User: A loop proline on bacterial 2-C-methyl-D-erythritol 2,4-cyclodiphosphate synthase nestles against the second helix of my 63-residue minibinder. What else makes up the site?

Target: MRIGLGYDVHKLVENRKLILGGVTIPYEKGLLGHSDADVLLHAIKDALLGAAALGDIGKHFPDTDEKYRGVDSLKLLEEVAKMLLQKGYVVNNIDTTIIAQRPKVASYIEGMRENIAGALDISIHQVNVKATTTEGLGFEGQGEGIAAQAIVSIVIK

Starting binder: DVEEEFLRLMVEFEEKKKSDRDKAFFEAMGATFDKVIKKGSPDAEELIRDMIDNLRYKLEKLQ

The two are predicted to dock like this:
């Protein structure tokens, strides 16, 4: 069994959609980034690449490559799953935390789990998503950004 | 009753909404509520309370 860890942060700004785990969440701000800025999926991709010792998302999907500009993070997650399979690994389980003061995201978590499980071709029971605030402290608590953490396990196929 | 409270706030939001973004927010909140109700999971009340909190926050921003 191999374990990977991922962490990502994006700034909240006006005039962008808020997308987490492939779910568009109604809110006045969204996350800033080169792609769809899905901070949860970015953390998961980094964790999966880390578990396989394949580096990080920037190595495989560089911002300077026009073919990845604006690409859906769920499609990139599918690509990471294919890379793991080619190396002889399958995903075992995924646990994640969304760190955000606002909005409340609990109503959207099931959809996130469905999207992640679908992209990785695994059971929804292998994917957990949870959320927490920072109690108003720091950049998450002041509404400046959203962070996400992921821990994953992979096993030999 | 959290369902009745949510629906009352949606009526208030509809009366106050002005922009296309407000209309999109209203429609998205309604769609999410319908999904939560249709599923009828044991945690539906907790989910609706979170949605009420999001809706109250948005209503404060409209003022």
């Amino acid at each position: 069994m191999r374990i990977g860890l991922g962490y990502d942060v994006h700034k909240l700004v006006e005039n962008r959609k808020l997308i987490l785990g492939g779910v568009t969440i109604p809110y006045e701000k969204g996350l800033l980034g080169h792609s769809d800025a899905d901070v949860l999926l970015h953390a998961i991709k980094d964790a999966l690449l880390g578990a396989a010792a394949l580096g990080d998302i920037g190595k495989h999907f560089p911002d300077t490559d026009e073919k990845y500009r604006g690409v859906d993070s769920l499609k990139l997650l599918e690509e990471v799953a294919k890379m793991l399979l080619q190396k002889g690994y399958v995903v075992n389980n995924i646990d994640t935390t969304i760190i955000a003061q606002r909005p409340k995201v609990a109503s959207y978590i099931e959809g996130m789990r469905e999207n992640i499980a679908g992209a990785l071709d695994i059971s929804i029971h292998q994917v957990n998503v949870k959320a927490t605030t920072t109690e108003g402290l720091g950049f998450e608590g002041q509404g400046e950004g959203i962070a996400a953490q992921a821990i994953v396990s992979i096993v030999i196929k | 009753d959290v369902e009745e409270e949510f629906l009352r706030l949606m009526v208030e939001f509809e009366e106050k909404k002005k922009s296309d973004r407000d209309k999109a927010f209203f429609e998205a909140m309604g769609a999410t509520f319908d999904k939560v109700i249709k599923k009828g999971s044991p945690d539906a009340e907790e989910l609706i309370r979170d949605m009420i909190d999001n809706l109250r926050y948005k209503l404060e921003k409209l003022q």

Expert: Besides that proline, Pro26, the target offers Tyr27, Glu28, a loop bearing Arg102 and Lys104, and helical residues from Ala106 to Glu110. The structures here are modeled, so every binding effect is a prediction, not a measurement. Each mutant is compared with the incumbent, the best design so far.

User: I only have budget for mutants that improve binding. Does M29F with K39R qualify?

Expert: In binder helix 2, Met29 touches target Pro26 and Lys39 pairs with target Glu110. The mutant doesn't qualify; predicted binding is flat. Both replacements keep those partners, plausibly because their chemistry is similar. The starting design stays.

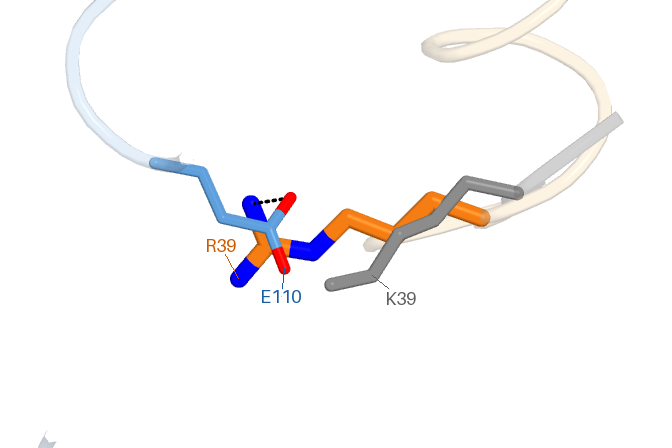
K39R beside target Glu110, with the old side chain gray, the new one orange and target residues blue. Throughout, dashed lines are the polar contacts of just the one model drawn; the text goes by what most predictions agree on, which may be fewer bonds.

User: What is your best estimate: does D50I with N54E strengthen, weaken or preserve binding?

Expert: In helix 3, both original residues touch target Lys104, and binder Asn54 hydrogen-bonds to its backbone. Weakens greatly, by this estimate. No reliable pose emerges, though losing the amide's hydrogen-bond donor may contribute.

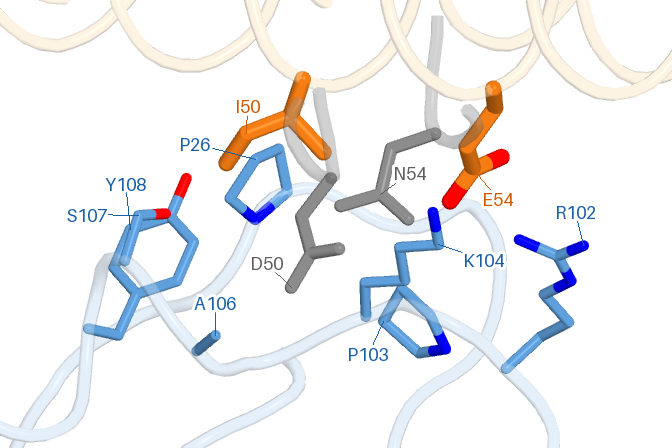
D50I and N54E around target Pro103, Lys104 and Ala106.

User: Does M51L with D53Q make this a weaker binder?

Expert: Binder Met51 rests on target Ser107, and binder Asp53 salt-bridges target Arg102. Yes, predicted to be much weaker. The leucine adds target Tyr108, but the neutral glutamine loses the bridge, a possible cause.

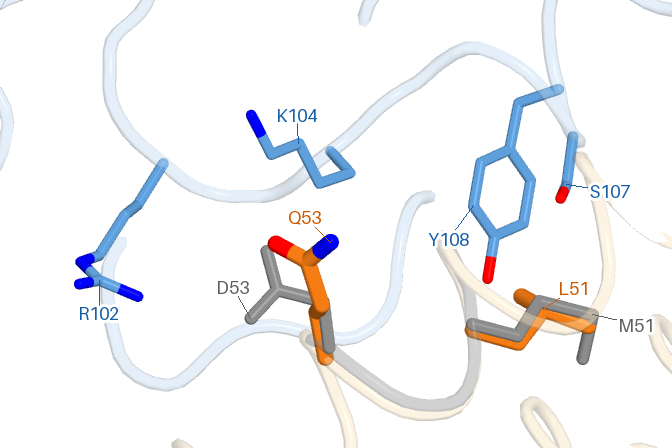
M51L and D53Q with target Arg102, Lys104, Ser107 and Tyr108.

User: Does M29V with L47S earn a place in my budget?

Expert: Binder Met29 meets target Pro26, while binder Leu47 lies against target Ala106. It doesn't; predicted binding drops sharply. The valine keeps its partner and the serine touches target Ser107 instead. Both are smaller, so they may bury less hydrophobic surface.

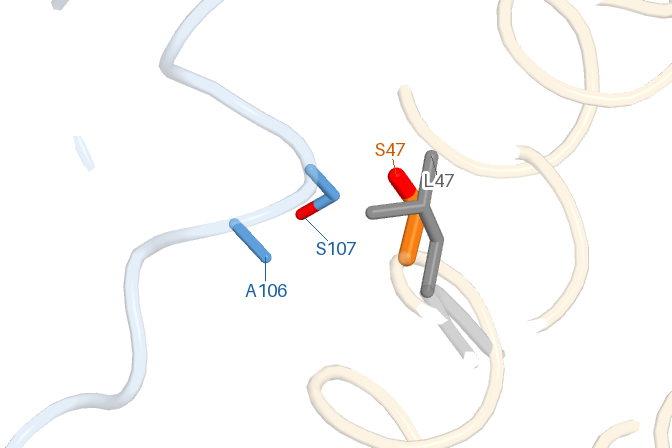
L47S beside target Ala106 and Ser107.

User: How would you estimate L47I with D53S?

Expert: The original leucine contacts target Ala106, and the aspartate target Arg102 and Lys104. Binding weakens greatly, by this estimate. The binder's placement becomes uncertain; lost charge or altered branching could be responsible.

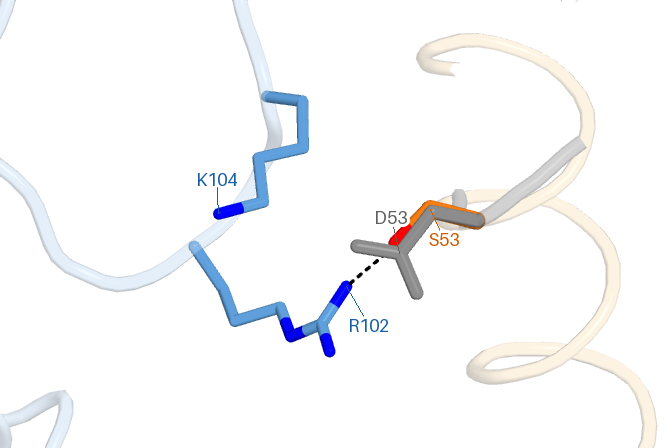
D53S with target Arg102 and Lys104.

User: Does L47T with N54Y weaken binding?

Expert: Binder Leu47 sits on target Ala106, and binder Asn54 bonds to the backbone of target Lys104. Yes, severely, in the prediction. There is no dependable pose, but tyrosine may be too bulky or threonine too small and polar.

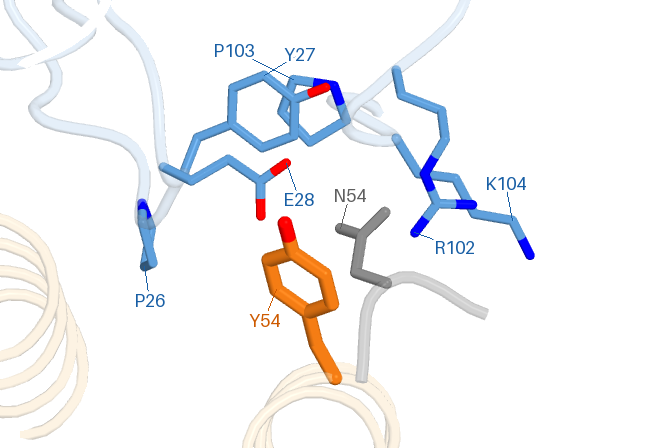
N54Y amid target Pro26, Tyr27, Pro103 and Lys104.

User: Would R21Y with Y57D qualify as an improvement?

Expert: Binder Arg21 grazes target Asn15, while binder Tyr57 leans on target Tyr27 and Arg102. It wouldn't; predicted binding falls steeply. No clear arrangement emerges, and lost aromatic packing is one possible reason.

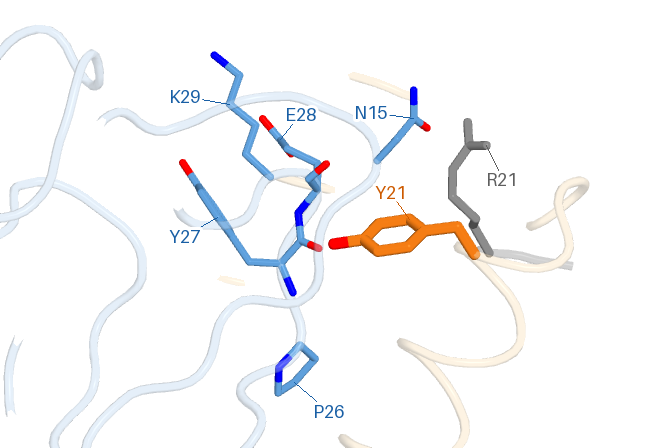
R21Y, laid onto the earlier design's pose, near target Asn15, Tyr27 and Glu28.

User: Does D53G with K58R strengthen, weaken or preserve binding?

Expert: Binder Asp53 pairs with target Arg102, and binder Lys58 brushes target Glu28. Weakens, by this estimate. The glycine makes no lasting contact and the arginine only skims the target, so the missing bridge may matter.

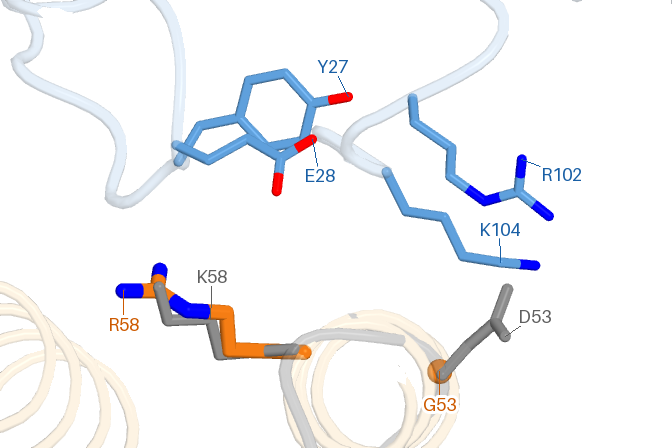
D53G and K58R with target Tyr27, Glu28, Arg102 and Lys104.

User: Does T32N with K39R make it a weaker binder?

Expert: Binder Thr32 touches target Tyr108, and binder Lys39 bridges to target Glu110. No, a stronger one, as modeled. The asparagine adds a hydrogen bond to target Ser107, while the arginine keeps the bridge and adds packing. K39R brought no gain alongside M29F, which points toward the new bond without proving it. Both mutations enter the incumbent.

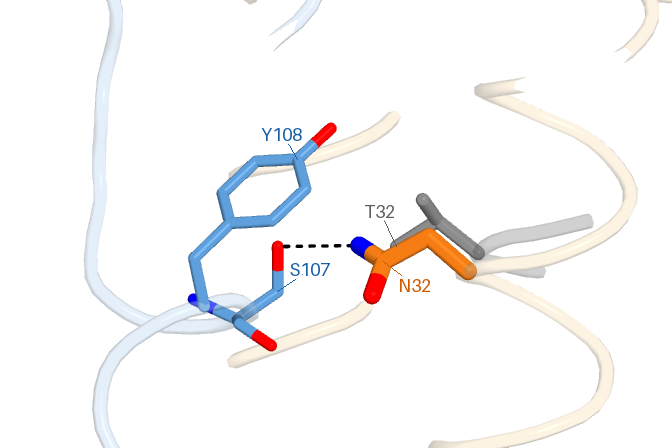
T32N beside target Ser107 and Tyr108.

User: Is D50N with D53E worth my budget?

Expert: Both aspartates touch target Lys104, and binder Asp53 also pairs with target Arg102. It isn't; predicted binding goes down. The asparagine bonds to the backbone of target Ala106, and the glutamate bridges to target Lys104 instead of Arg102. That shift, or the reduced negative charge, may suit this basic loop poorly.

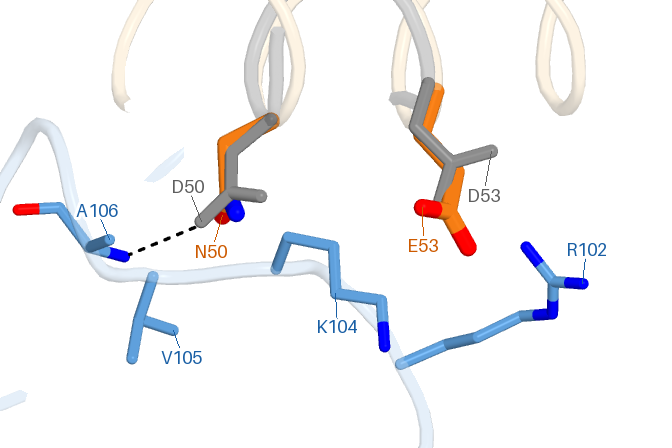
D50N and D53E with target Arg102, Lys104 and Ala106.

User: What is your estimate for F13L with M51D?

Expert: Phe13, in binder helix 1, has no stable target contact, and binder Met51 rests on target Ser107. Binding strengthens greatly, by this estimate. The aspartate hydrogen-bonds to that serine, plausibly suiting its hydroxyl better, though an indirect contribution from F13L remains possible. Both carry forward.

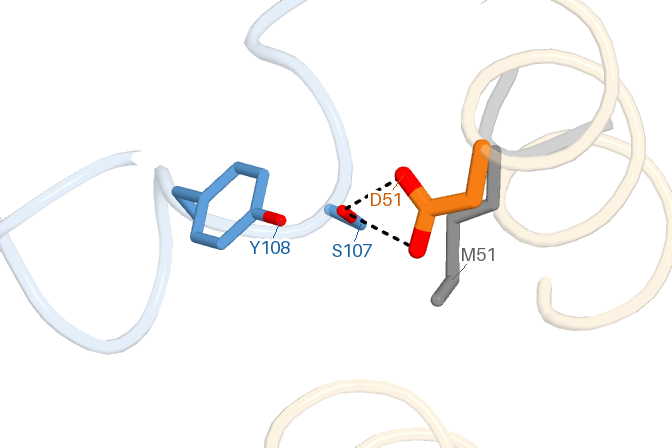
M51D beside target Ser107 and Tyr108.

User: Does N32Q with N54Q weaken the new incumbent?

Expert: These asparagines bond to target Ser107 and the target Lys104 backbone, respectively. Yes, predicted binding is far weaker, with no trustworthy pose. Glutamine keeps the amide but is longer, suggesting that reach matters at one or both positions.

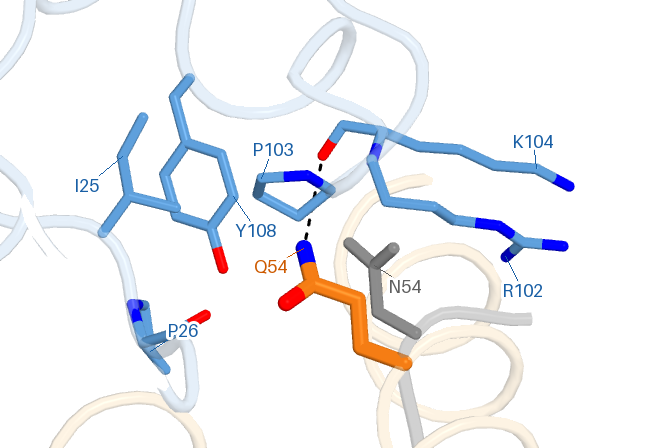
N54Q near target Pro26, Pro103 and Lys104.

User: Does V36H with L47V make the cut?

Expert: Binder Val36 just reaches target Ser107, and binder Leu47 covers target Ala106 and Ser107. It doesn't; predicted binding plunges. The histidine finds no steady partner, and the valine touches target Ser107 and Tyr108. Leaving target Ala106 uncovered may be part of the cost.

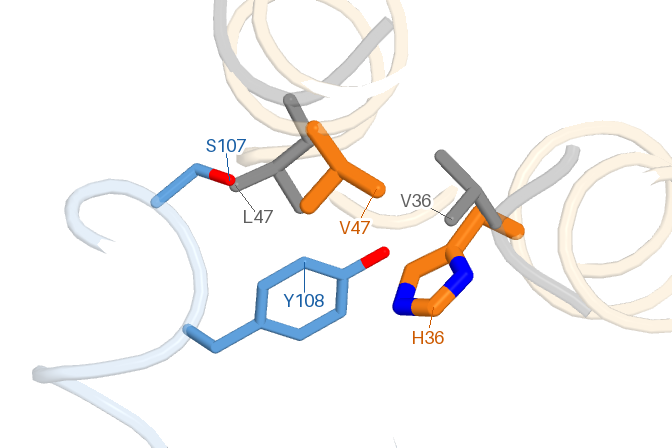
V36H and L47V near target Ser107 and Tyr108, with the old binder laid onto the new pose.

User: Would V11A with R21Q strengthen, weaken or preserve binding?

Expert: Binder Val11 has no regular target contact, while binder Arg21 now hydrogen-bonds to the backbone of target Glu28. Preserves it, by this estimate. The glutamine makes that bond too, so the charge seems dispensable. The incumbent stays.

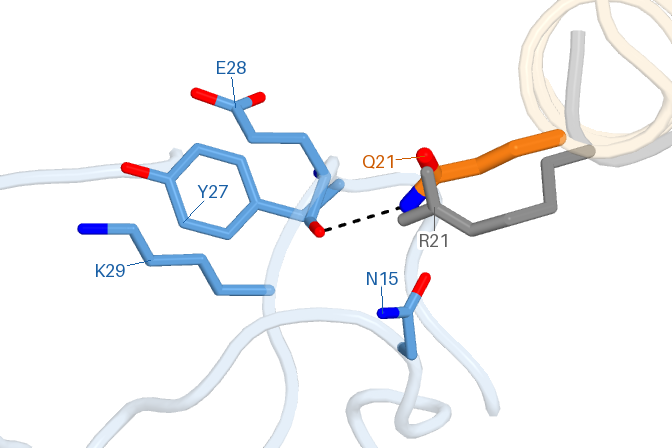
R21Q with target Asn15, Tyr27, Glu28 and Lys29.

User: Is the binder weaker with R21Y and D51S?

Expert: Binder Arg21 bonds to target Glu28, and binder Asp51 to target Ser107. Yes, much weaker, as computed. The tyrosine bonds to the backbone of target Tyr27 and Glu28, but the new serine scarcely reaches target Ser107. That lost bond is a plausible cause, though neither mutation is isolated.

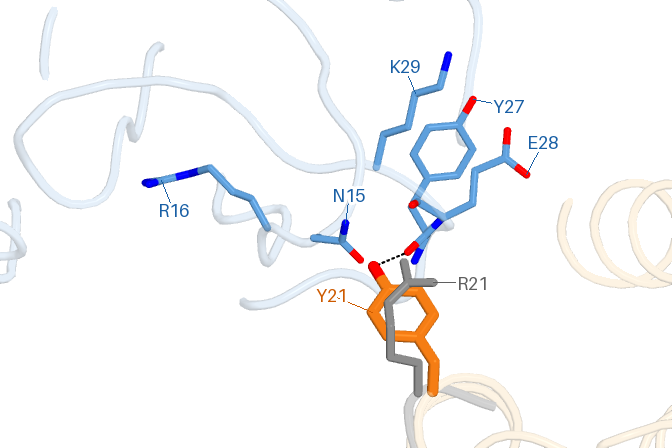
R21Y near target Asn15, Tyr27 and Glu28.

User: Does F25A with R39E qualify for my budget?

Expert: Binder Phe25 lies against target Pro26 and Tyr27, and binder Arg39 pairs with target Glu110. It doesn't; predicted binding declines. The alanine gives up most of that packing, and the glutamate faces like charges at target Glu110 and Glu114. Either could hurt.

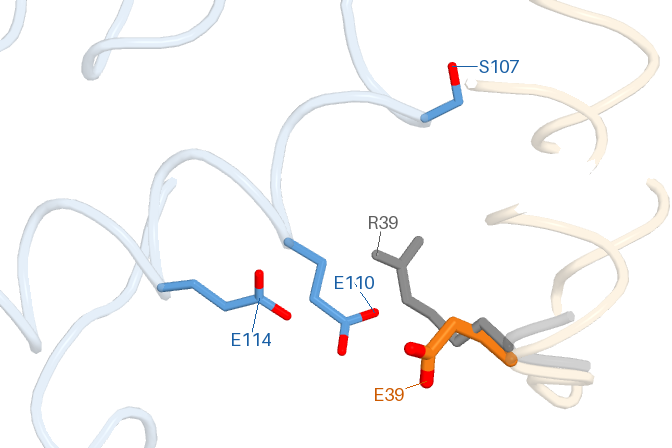
R39E with target Ser107, Glu110 and Glu114.

User: Which design comes out best, and what does this target want?

Expert: The incumbent with F13L, T32N, K39R and M51D is predicted to bind far better than the start: DVEEEFLRLMVELEEKKKSDRDKAFFEAMGANFDKVIKRGSPDAEELIRDDIDNLRYKLEKLQ

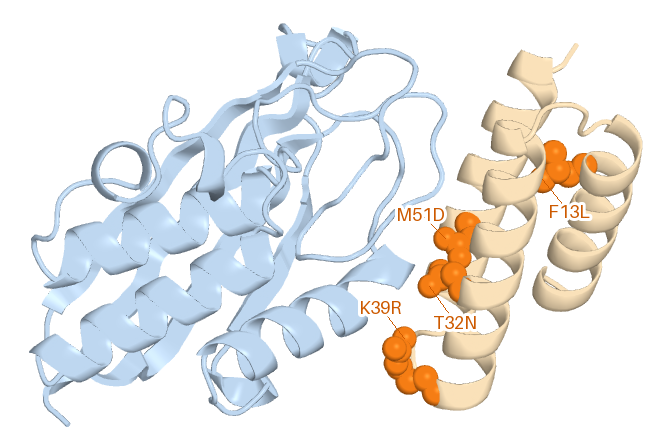
The final complex, with the target pale blue, the binder pale orange and side chains that differ from the start as orange spheres.

The predictions favor hydrophobic cover for target Pro26 from binder Phe25, Ala28 and Met29, an aromatic binder Tyr57 against target Tyr27 and Arg102, and binder Leu47 over target Ala106. They favor short hydrogen-bonding side chains too: binder Asn32 and Asp51 for target Ser107, and binder Asn54 for the backbone of target Lys104. Charges are best complementary, with binder Asp50 and Asp53 at the target's basic loop and a positive binder residue 39 facing target Glu110.

Because the mutations come in pairs, each position's preference is an inference. Still, the predictions argue against replacing binder Leu47, Asp53 or Asn54, stripping the rings from binder positions 25 and 57, or placing an acid opposite target Glu110.